Engineer: The target is a carboxypeptidase regulatory-like domain-containing protein from Lacihabitans.

Target sequence: MNTKMKAKLLFVILSFFFLNCEKSDVAALGVIQGKVTVGPLCGTVPAGLDPNRDNPCGLSDADLNAIYGDYKVVVSPTISSDKVTAKEKVLDKSGAFVFEIPTGEYRVQVLKKDGSAIVAASEKNILTKTINLSQNQVVEVSLYVEKTIK

Starting minibinder: QPPGSIKVTSPIMVVEIGDTRGVVYKKPDKPNTYIVNIFFYEDGEQVDGAYTVEIEDPDGKYDKKTLRKIAKKIVKEKIKLYEKKQKKKKQQ

Modelled complex:
């Protein structure tokens, strides 16, 4: 190996070192977002409403916020880490959640707002999903809570 | 979107102003529409108060440079709202 080859290798290593410096200091982030749908919200869709839209029962914003506000979404790492803490949001009428968090494997769960599990026998419930979040990804997760409104 | 679905999208751009990040991507199920998710940070951790804003481009004419300018304006507006909320909390 001659002197010119060693100098070129050293220069490449130094350039690569500078390019990697910021990666070692910057957390790799992604976005987890989605929507929880709670339903059915009424026994029969009122006349004149489309059963395929977001508010087919014609409920007020206050009623929807009360229904959805009984629940929260919790996003927690499946592997314990000092660098990543769980994120949570008590739902509003939109059922929507959005978090920016470091890359990793996460459990996305719907719970009651006090943190207790939703006890349900319904096959329609979709209360938990495990996802892998890579850098610069937006992962959208749709969940469902069956609740019969009386 | 059917319940239980998982959808993965890549952002078009990230707009950073101070410690605030605006993540911009195309809305998956609505043509000519973009979403800006706006996240606030303190000490390297996301704090509460995220915003989600739609950007409509009805004629499909926005290039990336134009989209970035619109997104930056929206992020600046939400920073002002966030700071206003934080001042009210400190007054109590």
């Amino acid at each position: 190996m001659n002197t010119k080859m060693k100098a070129k290798l050293l220069f490449v290593i130094l350039s690569f070192f500078f390019l990697n410096c910021e990666k070692s200091d910057v957390a790799a982030l992604g976005v987890i977002q989605g929507k929880v749908t709670v339903g059915p919200l009424c026994g029969t869709v009122p006349a004149g409403l489309d059963p395929n839209r977001d508010n087919p029962c014609g409920l007020s914003d206050a009623d929807l916020n009360a229904i959805y506000g009984d629940y929260k979404v919790v996003v927690s790492p499946t592997i314990s880490s000092d660098k990543v803490t769980a994120k949570e949001k008590v739902l509003d009428k939109s059922g929507a959640f959005v978090f920016e968090i470091p890359t990793g494997e996460y459990r996305v769960q719907v719970l009651k707002k006090d943190g207790s599990a939703i006890v349900a026998a319904s096959e329609k419930n979709i209360l938990t999903k495990t996802i892998n979040l890579s850098q610069n990804q937006v992962v959208e997760v749709s969940l469902y809570v069956e609740k019969t409104i009386k | 979107q059917p319940p239980g679905s998982i959808k993965v999208t890549s952002p078009i751009m990230v707009v950073e102003i101070g410690d605030t990040r605006g993540v911009v991507y195309k809305k998956p199920d609505k043509p000519n529409t973009y979403i800006v998710n706006i996240f606030f940070y303190e000490d390297g951790e996301q704090v509460d108060g995220a915003y989600t804003v739609e950007i409509e481009d009805p004629d499909g004419k926005y290039d990336k440079k134009t989209l970035r300018k619109i997104a930056k304006k929206i992020v600046k507006e939400k920073i002002k709202l966030y700071e206003k909320k934080q001042k009210k909390k400190k007054q109590q």

Analyst: All structures and binding outcomes here are computed rather than measured.

Engineer: Does making Y25F and E45Q in the starting binder help or hurt?

Analyst: Neither, by prediction. Binder Tyr25, on strand 3, hydrogen-bonds to target Gln33 and rests against target Val138. Phenylalanine lacks the hydroxyl, so it keeps only the Val138 contact. Binder loop residue Glu45 grazes target Lys87, while glutamine makes no lasting contact. The Tyr25 hydrogen bond therefore looks dispensable. The starting design remains the current lead.

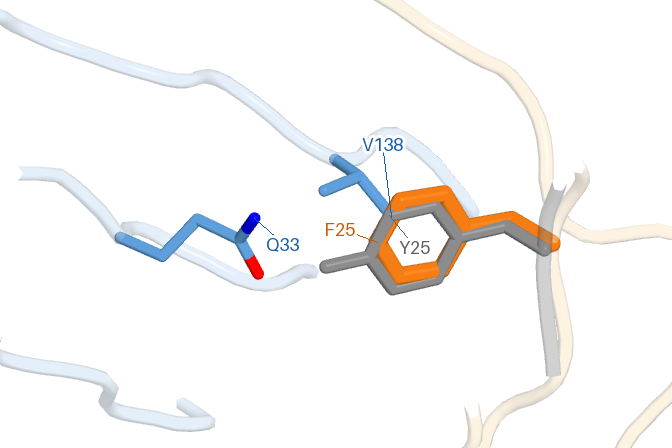
Y25F beside target Gln33 and Val138, with the old side chain gray, the new one orange and target residues blue. Dashes in these pictures mark polar contacts in a single prediction; only those that persist from model to model count as bonds in the text.

Engineer: Is binding preserved with R21Y and E45L?

Analyst: No, predicted binding is greatly reduced. Binder Arg21, on strand 3, lies against target Leu29 and Glu100 and forms a salt bridge with the latter. Tyrosine cannot supply that charge, a plausible cause, though the leucine at position 45 may contribute. The variant cannot be placed reliably on the target, so its new contacts are unknown.

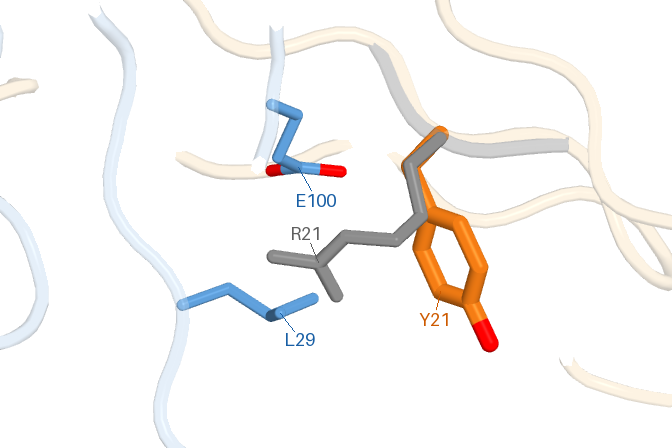
R21Y laid onto the earlier design's pose, near target Leu29 and Glu100.

Engineer: Is the variant with I6R and F39Y an improvement over the current lead?

Analyst: No, it's a large predicted setback. Binder Ile6, on strand 1, meets target Ile131, and binder Phe39, on strand 4, nestles among target Val31, Val98, Phe99 and Glu100. Adding a charge and a hydroxyl may disturb these largely nonpolar contacts, but no dependable pose emerges, and neither substitution can be blamed alone.

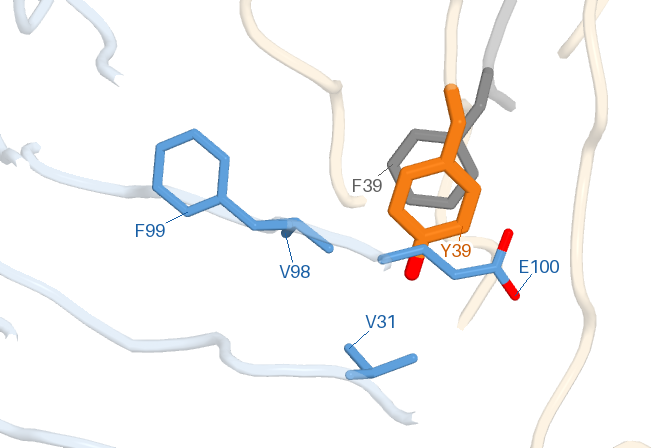
F39Y with target Val31, Val98, Phe99 and Glu100.

Engineer: True or false: E42K would outperform the current lead.

Analyst: False, the two are predicted to tie. Binder position 42, on strand 4, makes no sustained target contact as either glutamate or lysine, which probably explains why reversing its charge is tolerated. A hydrogen bond from binder Gln46 to the backbone of target Glu100 disappears without evident cost.

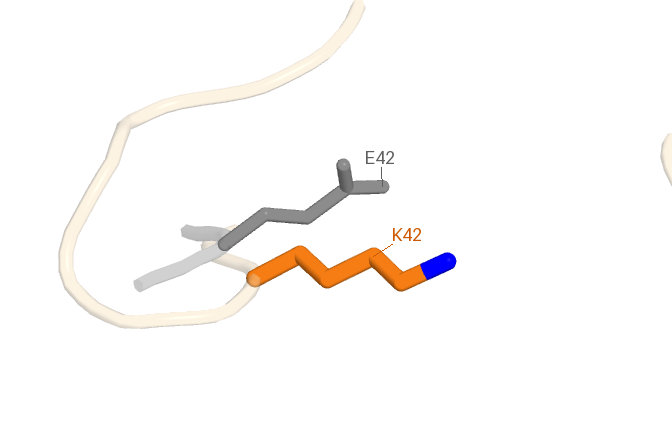
E42K, with no target residue close enough to draw.

Engineer: Does G4Q help or hurt?

Analyst: It hurts predicted binding. Binder Gly4, on strand 1, uses its backbone to hydrogen-bond with target Lys129 and the backbone of target Ser142. Glutamine keeps neither bond, although binder Ile6 gains contact with Lys129. Glycine may allow a backbone shape or close approach that glutamine cannot match.

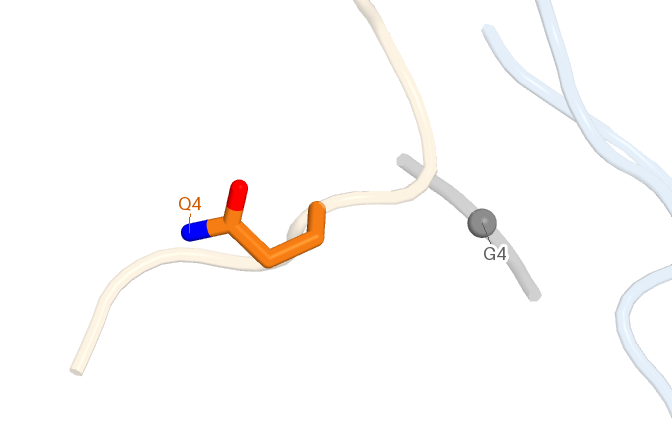
G4Q with the old binder laid onto the new pose and no target residue close enough to draw.

Engineer: Is binding preserved with V23L and A50E?

Analyst: No, it's predicted to fall sharply. Binder Val23, on strand 3, sits against target Val31, whereas the longer leucine only brushes target Val31 and Glu100. In a binder loop, Ala50 skims target Val98, and its replacement forms a salt bridge with target Lys89. Meanwhile, binder Pro11 and Phe39 lose contact with target Asn136 and Phe99, respectively. The new salt bridge apparently cannot offset a poorer overall fit.

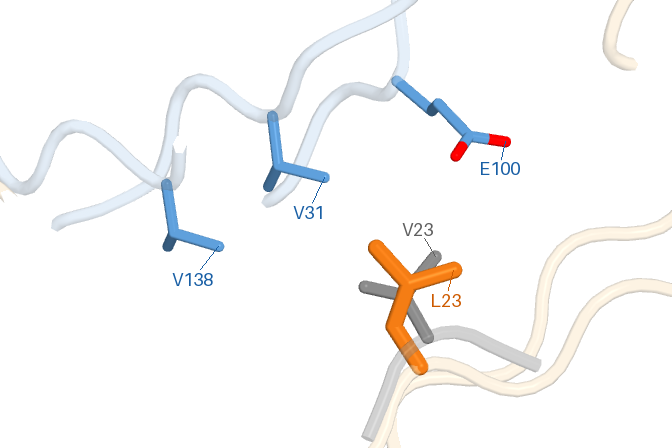
V23L with target Val31, Glu100 and Val138.

Engineer: Is Y41K an improvement over the current lead?

Analyst: No, its modelled binding is far worse. Binder Tyr41, on strand 4, hydrogen-bonds to target Glu100. Lysine might seem a natural partner for that acid, but it only grazes target Val26, and binder Asn37 loses contact with target Val98. The rigid ring probably positions a hydrogen-bond donor in a way the flexible lysine does not.

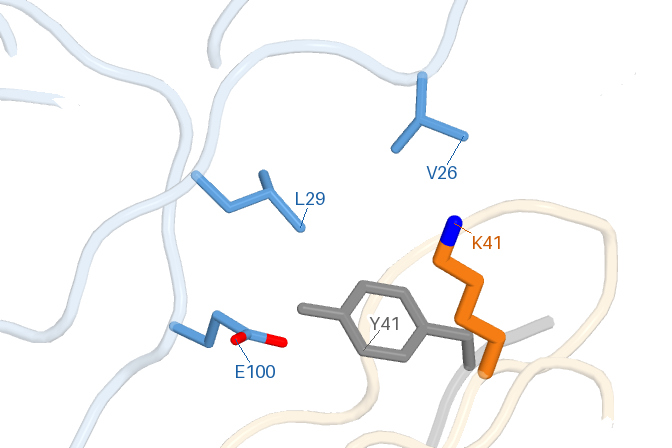
Y41K with target Val26, Leu29 and Glu100.

Engineer: True or false: S5E with I6V would outperform the current lead.

Analyst: False, the prediction is a tie. Binder Ser5 bonds to target Ser142 through both backbone and side chain, and glutamate retains the backbone bond. Valine at binder position 6 keeps the contact with target Ile131 and also meets target Lys129. Preserving the strand pairing and a nonpolar contact seems sufficient here.

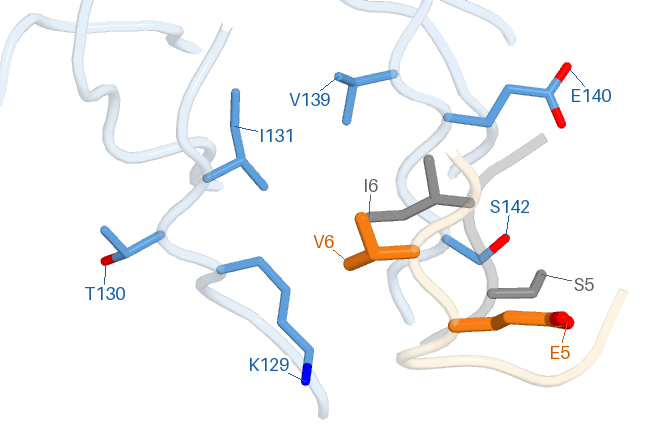
S5E and I6V with target Lys129, Thr130, Ile131, Val139, Glu140 and Ser142.

Engineer: Does V23L on its own help or hurt?

Analyst: It hurts in the prediction, though less than when paired with A50E. Leucine again trades valine's steady contact with target Val31 for glancing ones with target Val31 and Glu100. Binder Thr9 gains contact with target Val138, and binder Ser10 bonds to the backbone of target Asn136, but these do not compensate. The compact, branched valine appears to fit better.

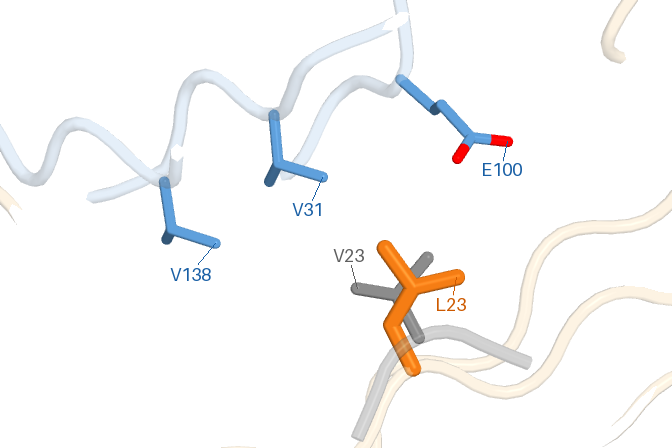
V23L near target Val31, Glu100 and Val138.

Engineer: Is binding preserved in the N37R variant?

Analyst: No, computed binding is much reduced. Binder Asn37, on strand 4, hydrogen-bonds to target Gln33 while lying against target Val98. A long, charged arginine may not fit where this short amide does both jobs. With no trustworthy pose for the variant, that remains an inference.

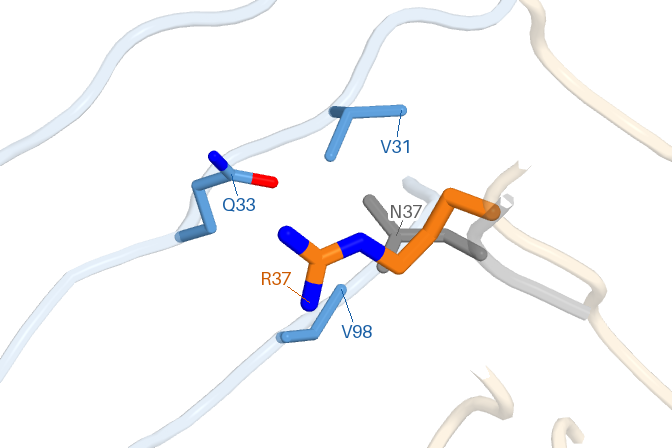
N37R with target Val31, Gln33 and Val98.

Engineer: Is P28L an improvement over the current lead?

Analyst: No, it's predicted to be a long way behind. Binder Pro28, in a loop, only skims target Glu140, and leucine has no stable contact. Yet the binder shifts: Gly4 and Ser5 lose their backbone pairing with target Ser142, and Gly4 loses its bond to target Lys129, while binder Val8 gains contact with target Val138. The frayed pairing could explain the loss, but the local contacts do not explain the shift.

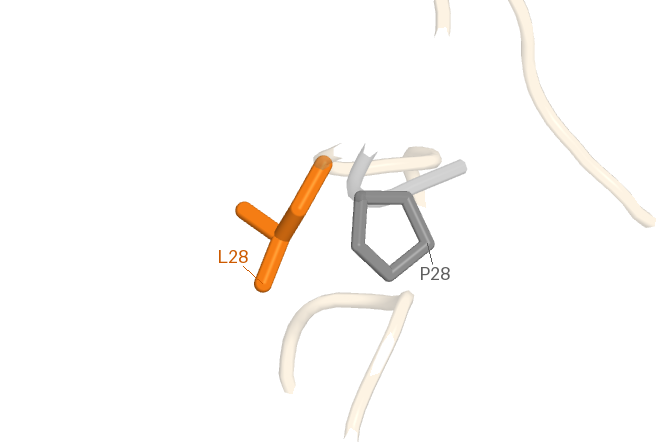
P28L with the old binder laid onto the new pose and no target residue near enough to draw.

Engineer: True or false: Y25L would outperform the current lead.

Analyst: True, it's predicted to bind better. Leucine gives up the hydrogen bond to target Gln33 and stays against target Val138. Phenylalanine does the same but only ties, in the step with E45Q, so removing the hydroxyl is probably not the whole story. A smaller aliphatic side chain may sit more comfortably on that valine. Y25L is carried forward into the current lead.

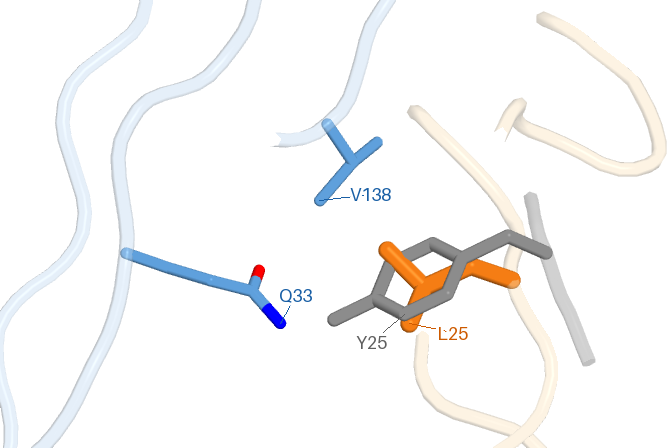
Y25L with target Gln33 and Val138.

Engineer: Does adding Y62F help or hurt?

Analyst: Neither, as modelled. Binder position 62 lies in a loop and has no persistent target contact with either ring, so its hydroxyl seems unimportant to the interface. Binder Gln1 picks up a contact with target Glu140 without clear benefit, and the substitution is not kept.

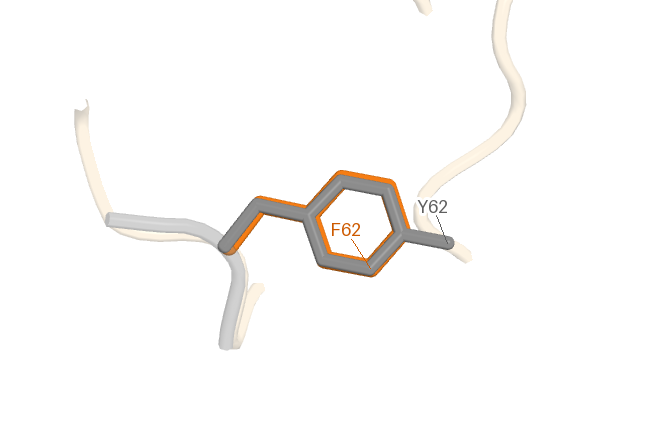
Y62F, with no target residue near enough to draw.

Engineer: Is binding preserved in the V23H variant?

Analyst: No, it's expected to be far weaker. Histidine exchanges valine's contact with target Val31 for a hydrogen bond to target Glu100. Binder Arg21 stops packing against target Leu29 and Glu100, and binder Phe39 loses target Phe99. A new salt bridge from binder Glu45 to target Lys87 and a contact from binder Ala50 to target Val98 do not rescue it. As with leucine, extra bulk seems to spoil the fit.

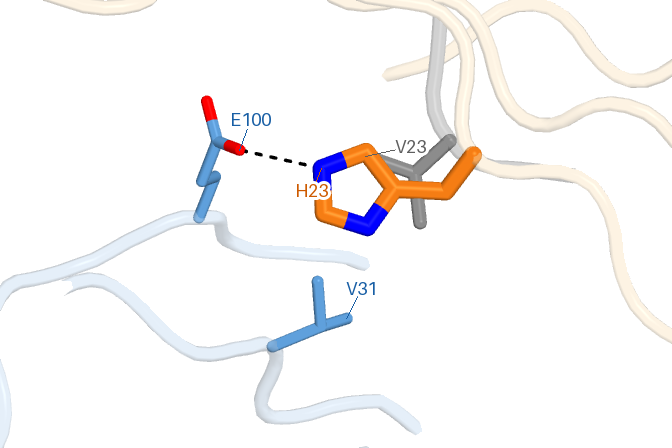
V23H with target Val31 and Glu100.

Engineer: Is the variant with K7R and P11I an improvement over the current lead?

Analyst: Yes, a predicted improvement. On binder strand 1, Arg7 keeps lysine's backbone pairing with target Glu140 and adds a salt bridge to it. In the following loop, binder Pro11 rests on target Asn136. Isoleucine contacts target Asn136, Gln137 and Val138 and forms a backbone hydrogen bond with Asn136. Unlike proline, it has a backbone NH to donate, which may extend the strand pairing.

Binder Arg21 loses its contact with target Leu29 along the way. The gain cannot be assigned to either substitution alone, and both join Y25L in the current lead.

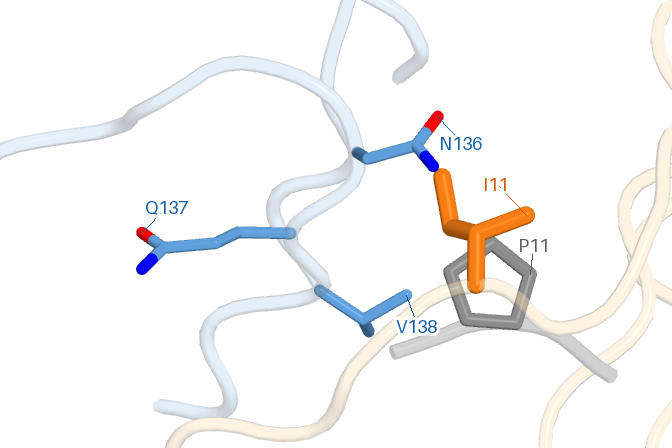
P11I with target Asn136, Gln137 and Val138.

Engineer: True or false: P28L, made in this background, would outperform the current lead.

Analyst: False, they're predicted to be level. Proline and leucine both just brush target Glu140. Binder Thr9 gains contact with target Val138, while binder Ile11 and Val23 lose contact with target Gln137 and Val31, respectively. The earlier penalty thus seems to depend on context, and the substitutions kept since may hold the pose more securely. Pro28 stays.

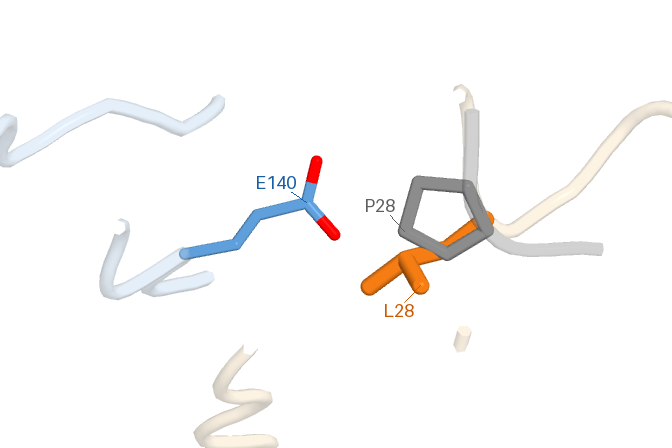
P28L beside target Glu140.

Engineer: Does Y41R help or hurt?

Analyst: It hurts predicted binding. Arginine replaces tyrosine's hydrogen bond to target Glu100 with a salt bridge, and binder Glu45 gains another with target Lys87. Those contacts look favorable and do not explain the decline. Since lysine also loses here, tyrosine's shape and rigidity may matter more than a complementary charge.

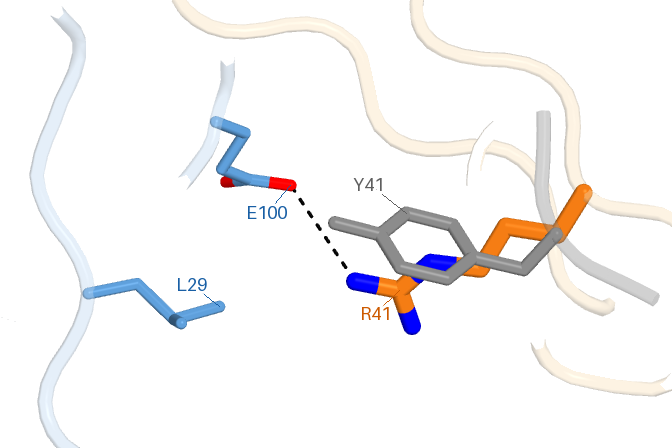
Y41R with target Leu29 and Glu100.

Engineer: Which design is best overall?

Analyst: The one carrying K7R, P11I and Y25L. It is predicted to bind far better than the starting design, and its interface is modelled with confidence.

Final sequence: QPPGSIRVTSIIMVVEIGDTRGVVLKKPDKPNTYIVNIFFYEDGEQVDGAYTVEIEDPDGKYDKKTLRKIAKKIVKEKIKLYEKKQKKKKQQ

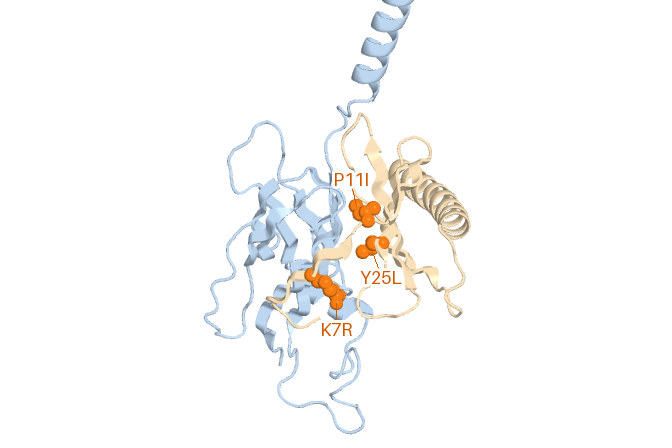
The whole final complex, with the target pale blue, the binder pale orange and the K7R, P11I and Y25L side chains as orange spheres.

Engineer: What does this target want from a binder?

Analyst: The predictions favor backbone pairing along the target stretch from Asn136 to Ser142, supplied by binder Gly4, Ser5, Arg7, Thr9 and Ile11. They favor glycine at position 4, a branched nonpolar residue at 6 against target Ile131, and the combination of arginine at 7, reaching target Glu140, with isoleucine at 11.

On binder strands 3 and 4, they favor compact Val23 against target Val31, aliphatic Leu25 against target Val138, and aromatic Phe39 on the patch around target Val98 and Phe99. Polar contacts complete the surface, with binder Asn37 bonding to target Gln33, and binder Arg21, Tyr41 and loop residue Gln46 converging on target Glu100.

In the binder, the predictions argue against glutamine at 4, larger residues at 23, arginine at 37, and lysine or arginine at 41. I6R, F39Y and R21Y are suspect, though each appears only in a pair, and P28L is harmful or neutral depending on background. An added salt bridge or hydrogen bond does not guarantee better predicted binding, especially when existing packing is lost.